# Side-chain recognition between a nanobody and HesB

The target was the Fe-S cluster assembly protein HesB from Bacilli.

Target sequence: MNITNEAIDFMKDALVEEEIKSVRICTEAGCCGPTLGLIVAAPEATDDVKDFNGLTFAVANDAEAMAENVTLDVESTEDGVSLVLRGLQQTC

Starting nanobody, numbered sequentially along the chain: QVQLQESGGGLVQAGGSLRLSCAASGIISGLNRWAWYRQTPGKQRERIAIISSGGKTSYVDSVKGRFTISRDDAKNTMYLQMNSLIPEDTAVYYCNLVVSAPFTFQKFWGRGTQVTVSS

Structure prediction before any mutation:
């Protein structure tokens, strides 16, 4: 999984003064079958874990294949800035 | 869709006080962290106070002991109480909200409110 510097900075900013300093990529149910979710949660025992200067980033074992060529980025919206997953495929 | 609106800015004499408010319209769900930023012309926007979802606060040194950030989740509103104002506090003050929910990580900005402190 690729993560832009902008996305790292966004996630670090989102968690300033929060007790938990970790984000987890996991599988979630979607309308077209499983998709990726991003949650504020501690790593689980089998996660692939990386540290980005105080941000803990975990990819769930069952999400690794889906996440392999996905980029976590930021995108400007009408009302602000959002995290987005680029390159995530869906078959609806 | 979340929109932020600041209020309470204006002109005040040095040593005076102001209370800024920032109200959010729309639905806010999940973890949400508020912050106040300020900007003087020609400088980068500076984060001066932050309040976490759990109510933990932090401040830059230049405002500690003078400014107090607070939140009222029932009203979707954040406040900044500014006491003992000095001319160096003159700036545009911006409200910032970051929402972290499953599938939704978004950052919102207000339009800003001018605070002018005269000597």
């Amino acid at each position: 999984m690729n993560i832009t510097n902008e996305a790292i900075d966004f996630m670090k900013d989102a968690l300033v003064e929060e007790e938990i300093k970790s984000v987890r990529i996991c599988t979630e149910a979607g309308c077209c079958g499983p998709t990726l979710g991003l949650i504020v949660a501690a790593p689980e025992a089998t996660d692939d874990v990386k540290d980005f200067n105080g941000l803990t980033f975990a990819v769930a074992n069952d999400a690794e294949a889906m996440a392999e060529n996905v980029t976590l980025d930021v995108e400007s919206t009408e009302d602000g800035v959002s995290l987005v997953l680029r390159g995530l495929q869906q078959t609806c | 869709q979340v929109q932020l609106q600041e209020s309470g800015g204006g002109l005040v004499q040095a040593g005076g006080s102001l209370r800024l408010s920032c109200a959010a319209s729309g639905i806010i769900s999940g973890l949400n962290r508020w912050a106040w930023y300020r900007q003087t012309p020609g400088k980068q926007r500076e984060r001066i106070a932050i309040i976490s979802s759990g109510g933990k606060t932090s401040y830059v040194d230049s405002v500690k002991g003078r400014f107090t950030i607070s939140r009222d989740d029932a009203k979707n509103t954040m406040y900044l109480q500014m006491n003992s104002l000095i001319p160096e506090d003159t700036a545009v003050y911006y409200c910032n909200l970051v929402v972290s929910a499953p599938f939704t990580f978004q950052k919102f900005w207000g339009r800003g409110t001018q605070v002018t402190v005269s000597s």

All structures and binding effects here were computed, and none was measured in the laboratory.

## 1. S58->N

The swap S58->N, in the binder's CDR2, was predicted to leave binding about unchanged. Like serine, asparagine lay against target E17 and hydrogen-bonded to it, suggesting that either small polar side chain could serve. The starting design remained the incumbent.

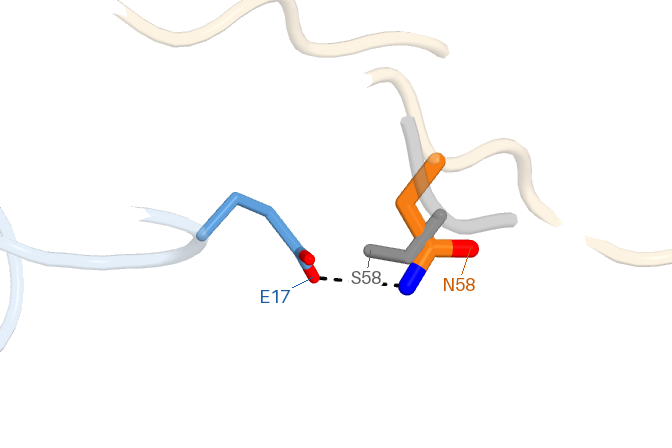
S58->N beside target E17, with the old side chain gray, the new one orange and the target's residues blue. Only one of the repeated predictions is pictured each time, with dashes for its possible hydrogen bonds; some don't hold up in repeat predictions, and the text doesn't count them.

## 2. S52->D/G54->F

The CDR2 mutant S52->D/G54->F was predicted to bind far worse and was dropped. Binder S52 had hydrogen-bonded to the backbone of target E17, while binder G54 had grazed target E18. The mutant could not be placed reliably, so its contacts were unknown. Aspartate may have been repelled by this acidic loop, or phenylalanine may have lacked room.

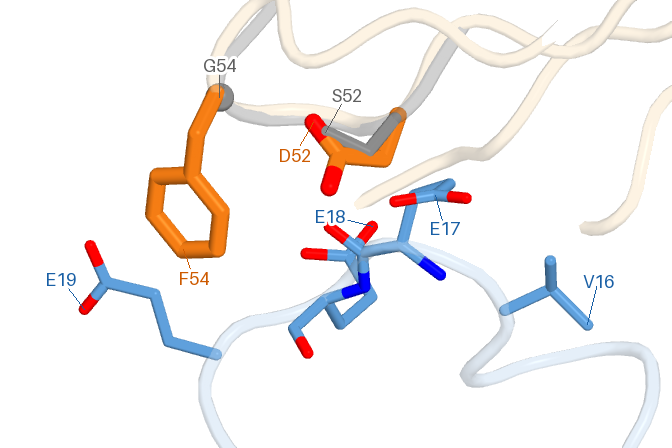
S52->D/G54->F overlaid on the earlier design's pose, near target V16, E17, E18 and E19.

## 3. Q106->T

The calculation strongly favored Q106->T, in CDR3, and this mutant became the incumbent. Both side chains touched and hydrogen-bonded to target S82, so that contact did not explain the gain. Nearby, binder P102 acquired a backbone hydrogen bond with target L38 and binder F105 reached target A14, although CDR2 lost some contact with target E17. Threonine's β-branch favors an extended backbone, which may have steadied its neighbors F105 and K107 in their main-chain pairing with the target strand at L83 and V81.

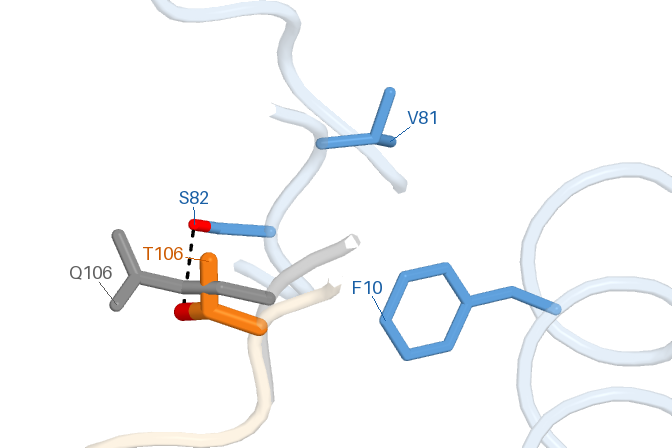
Q106->T with target F10, V81 and S82.

## 4. L31->F/K56->R

Together, L31->F/K56->R were predicted to stabilize the complex, and both were carried forward. In CDR1, phenylalanine kept leucine's contacts with target E18 and V40 and added L15 of the target helix, plausibly covering more nonpolar surface. In CDR2, lysine's salt bridge to target E17 gave way to arginine resting against target E19. Neither swap was tried alone, so the credit could not be divided.

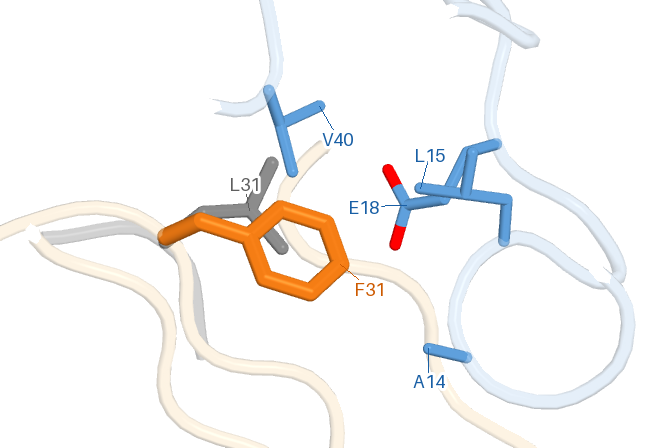
L31->F among target A14, L15, E18 and V40.

## 5. A101->V/F105->D

The CDR3 mutant A101->V/F105->D was heavily disfavored by the calculation. Binder A101 had only brushed target L38, but binder F105 had nestled among target F10, A14, L38, V40 and L83. No dependable model of the new complex emerged. The cost of placing a carboxylate in that hydrophobic pocket seemed the likelier cause, though valine may have contributed.

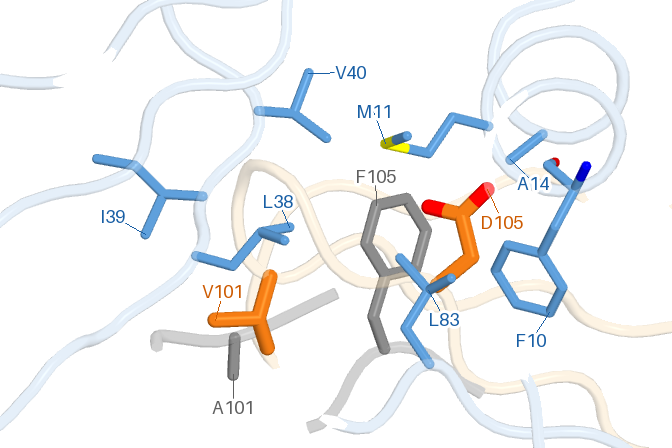
A101->V/F105->D superimposed on the earlier design's pose, with target F10, A14, L38, V40 and L83.

## 6. S58->Y/P102->F

The mutant S58->Y/P102->F was predicted to bind worse than the incumbent. Tyrosine still touched target E17 but lacked serine's hydrogen bond. In CDR3, phenylalanine kept proline's contacts and spread onto target C26, T27, L36 and G37. Meanwhile, binder R33 lost its salt bridge to target D13, and binder F103 left target E28. The broader local footprint may not have repaid these losses.

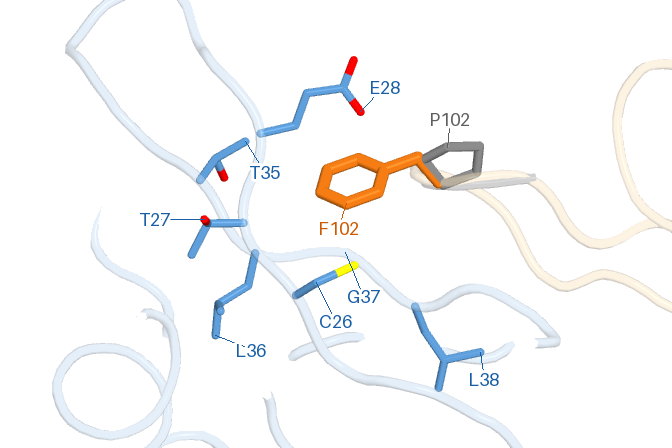
P102->F with target C26, T27, E28, L36, G37 and L38.

## 7. F105->R/T106->P

A large destabilization was predicted for F105->R/T106->P, and the incumbent stood. Binder F105 had occupied the hydrophobic pocket, and binder T106 had hydrogen-bonded to target S82. The mutant's position was too uncertain to assign contacts. Either swap could have done harm: arginine would bring charge into nonpolar surroundings, and proline could distort the segment paired with the target strand.

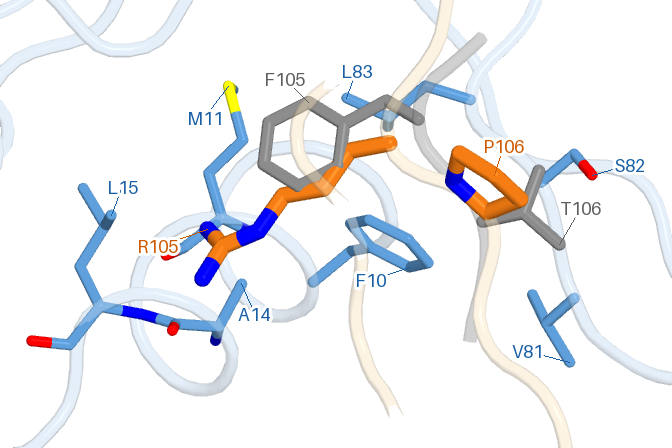
F105->R/T106->P laid onto the earlier design's pose, near target F10, A14, V81, S82 and L83.

## 8. S100->V/F103->K

The calculation disfavored the CDR3 pair S100->V/F103->K. Valine settled against target V40, which serine had scarcely reached. Lysine hydrogen-bonded to the backbone of target A29 but gave up the ring's contacts with target E28 and T35, and formed no salt bridge in return. Binder F105 gained target M11 but lost V40, while binder P102 lost target I39, suggesting that packing had merely been redistributed.

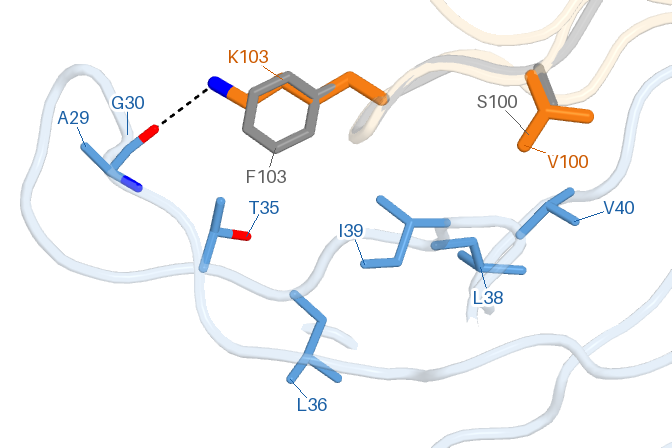
S100->V/F103->K with target A29, T35, L38, I39 and V40.

## 9. A101->L/F105->W

With A101->L/F105->W, the nanobody was predicted to bind worse. Leucine found no lasting partner on the target. Tryptophan retained phenylalanine's contacts and extended to target M11 and V23, yet binder S53 lost a hydrogen bond to target E18 and binder I50 parted from target E17. The larger ring may have shifted the binder's seating, but its effect could not be separated from leucine's.

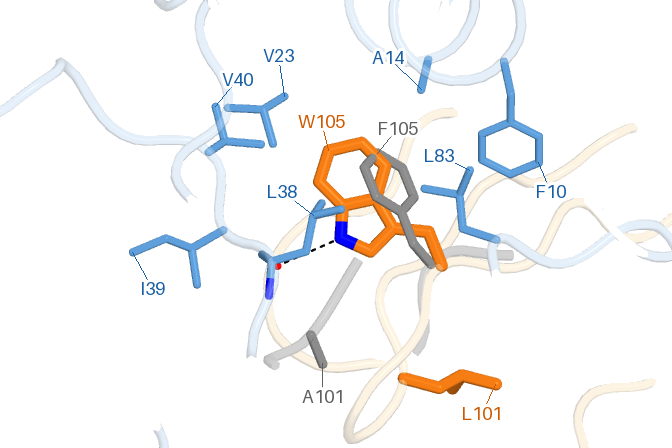
A101->L/F105->W with target F10, A14, V23, L38, V40 and L83.

## 10. V98->I/F103->H

The CDR3 mutant V98->I/F103->H was predicted to bind better and replaced the incumbent. Valine had touched A14 on the target helix, and the longer isoleucine also reached target F10 and D13. Histidine kept a ring against target E28 and T35 while adding a hydrogen bond to E28 and a main-chain hydrogen bond with target L38. Fuller packing, a polar ring suited to glutamate, or both could have accounted for the gain.

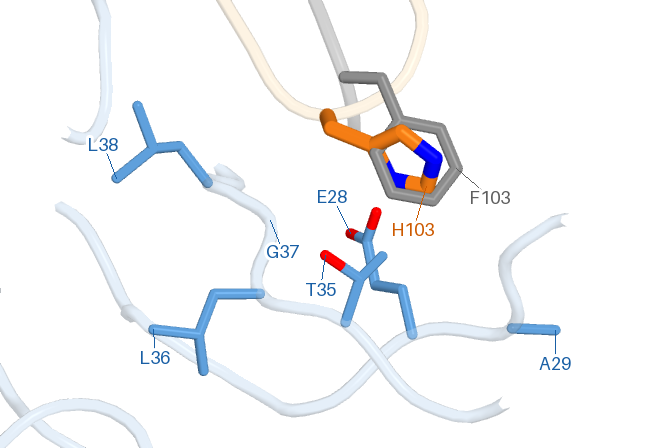
F103->H with target E28, T35 and L38.

## 11. G55->N

The calculation was essentially indifferent to G55->N, so the swap was not kept. Neither glycine nor asparagine at this CDR2 position made persistent contact with the target, which probably explained the tolerance.

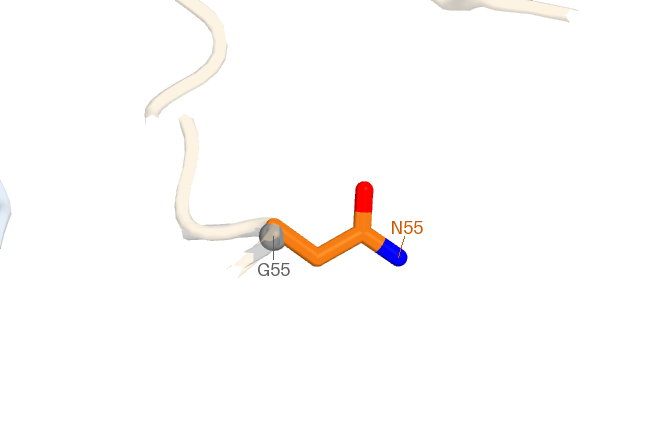
G55->N, with no target residue near enough to be drawn.

## 12. G55->N/S58->R

Predicted binding stayed about level with G55->N/S58->R, leaving the incumbent in place. Binder N55 again had no steady partner. Arginine lay against target E17 without serine's hydrogen bond, which suggested that this bond was dispensable.

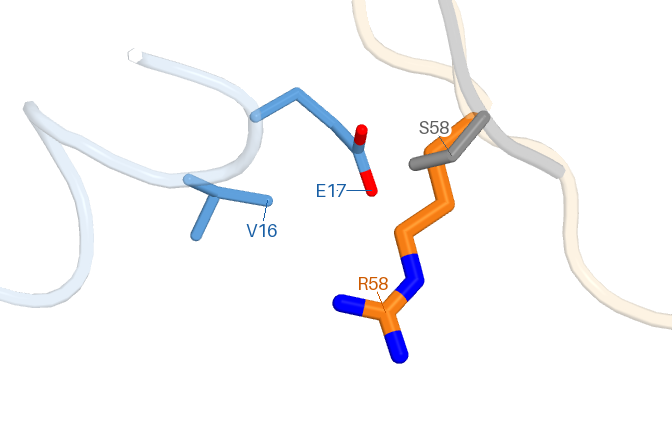
S58->R beside target V16 and E17.

## 13. T57->I/F105->H

The mutant T57->I/F105->H was predicted to destabilize the complex severely. Binder T57, in CDR2, had made only glancing contact with target E17, whereas binder F105 had sat among target F10, M11, L38, V40 and L83. With no trustworthy structure for the mutant, suspicion fell on the polar histidine, though this pair alone could not establish the cause.

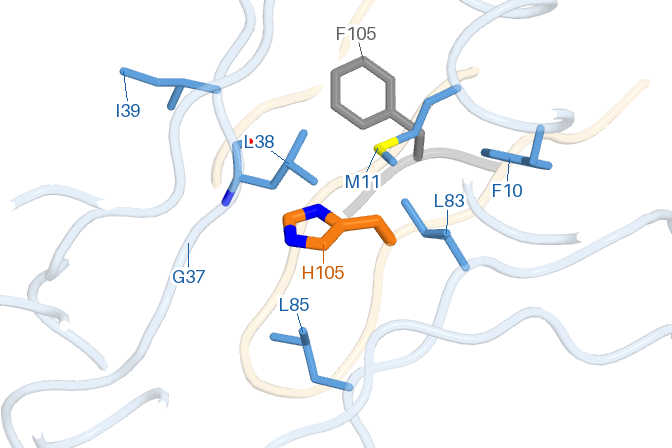
F105->H with target F10, M11, L38 and L83.

## 14. S58->R/V99->A

The pair S58->R/V99->A was predicted to bind about as well as the incumbent and was not adopted. This time arginine formed a salt bridge with target E17, while binder position 99, in CDR3, had no stable target contact before or after. An ion pair can yield little once both charges shed water, which may explain why none of its attraction showed in the outcome.

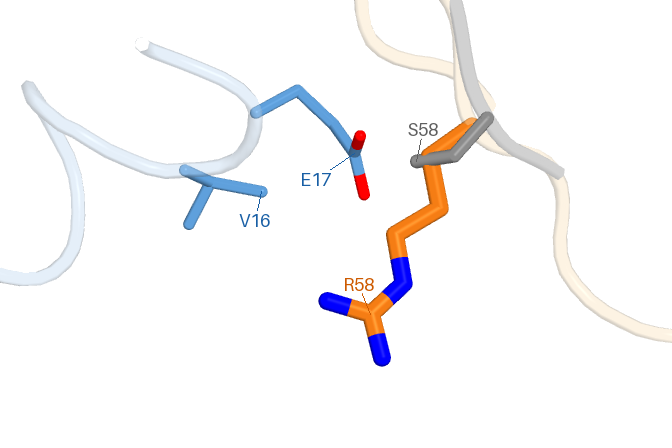
S58->R next to target V16 and E17.

## 15. F105->H

On its own, F105->H was predicted to bind far worse. Histidine preserved the main-chain bond with target L83, still touched target L38 and L83, and added a hydrogen bond to the backbone of L38. However, it lost contact with target F10, M11 and V40. The same swap had been part of a predicted gain at binder position 103, beside a glutamate; in this pocket, a hydrogen bond apparently could not replace hydrophobic burial.

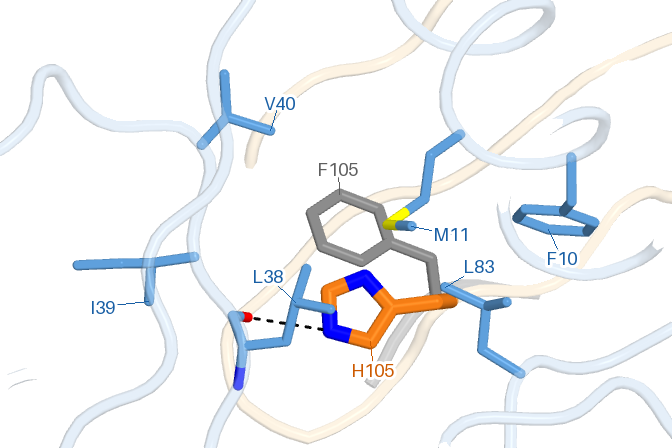
F105->H among target F10, M11, L38, V40 and L83.

## 16. S58->R/T106->S

The mutant S58->R/T106->S was disfavored by the calculation. Arginine again formed a salt bridge with target E17, and serine kept threonine's hydrogen bond to target S82. However, binder T104 lost its bond to the backbone of target L83, and binder H103 left target T35. Because earlier mutants carrying S58->R had been neutral, the missing β-branch at binder position 106 was the more plausible cause.

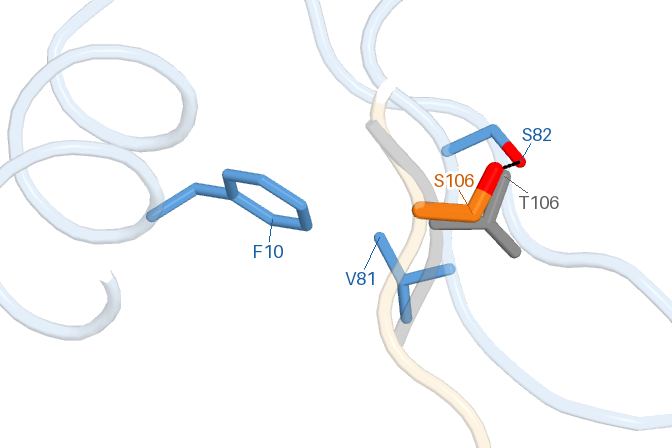
T106->S with target F10, V81 and S82.

## The resulting design and what HesB asked of it

The best design was mutant 10, which carried L31->F/K56->R/V98->I/F103->H/Q106->T and was predicted to bind far better than the starting nanobody.

Final sequence: QVQLQESGGGLVQAGGSLRLSCAASGIISGFNRWAWYRQTPGKQRERIAIISSGGRTSYVDSVKGRFTISRDDAKNTMYLQMNSLIPEDTAVYYCNLIVSAPHTFTKFWGRGTQVTVSS

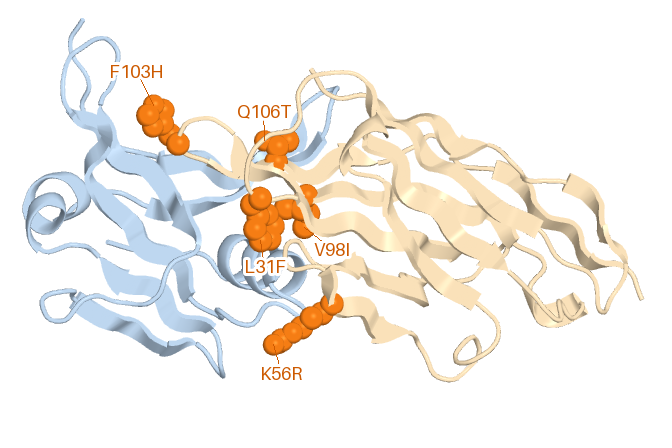
The whole final complex, with the target pale blue, the binder pale orange and the side chains that differ from the start as orange spheres.

Above all, the predictions favored a CDR3 paired with the target strand from V81 to L83, with phenylalanine at binder position 105 in the hydrophobic pocket and threonine at 106 beside target S82. On the evidence of paired swaps, they also favored a hydrogen-bonding ring at binder 103 near target E28, and larger hydrophobic residues, binder F31 and I98, against the target helix.

Around this core, binder R33, R47 and K107 formed modeled salt bridges with target D13, and binder R56 with target E19, while binder residues 52 to 54 hydrogen-bonded to the acidic loop. Binder position 55 tolerated asparagine, and 58 asparagine or arginine, without predicted gain.

The clearest thing to avoid was histidine at binder 105. Mutants with a charge or tryptophan there, proline or serine at 106, phenylalanine at 102, lysine at 103, or acid and bulk at 52 and 54 were also disfavored, although each carried paired swaps. Overall, the predictions favored matching each side chain to the local shape and polarity over simply adding contacts.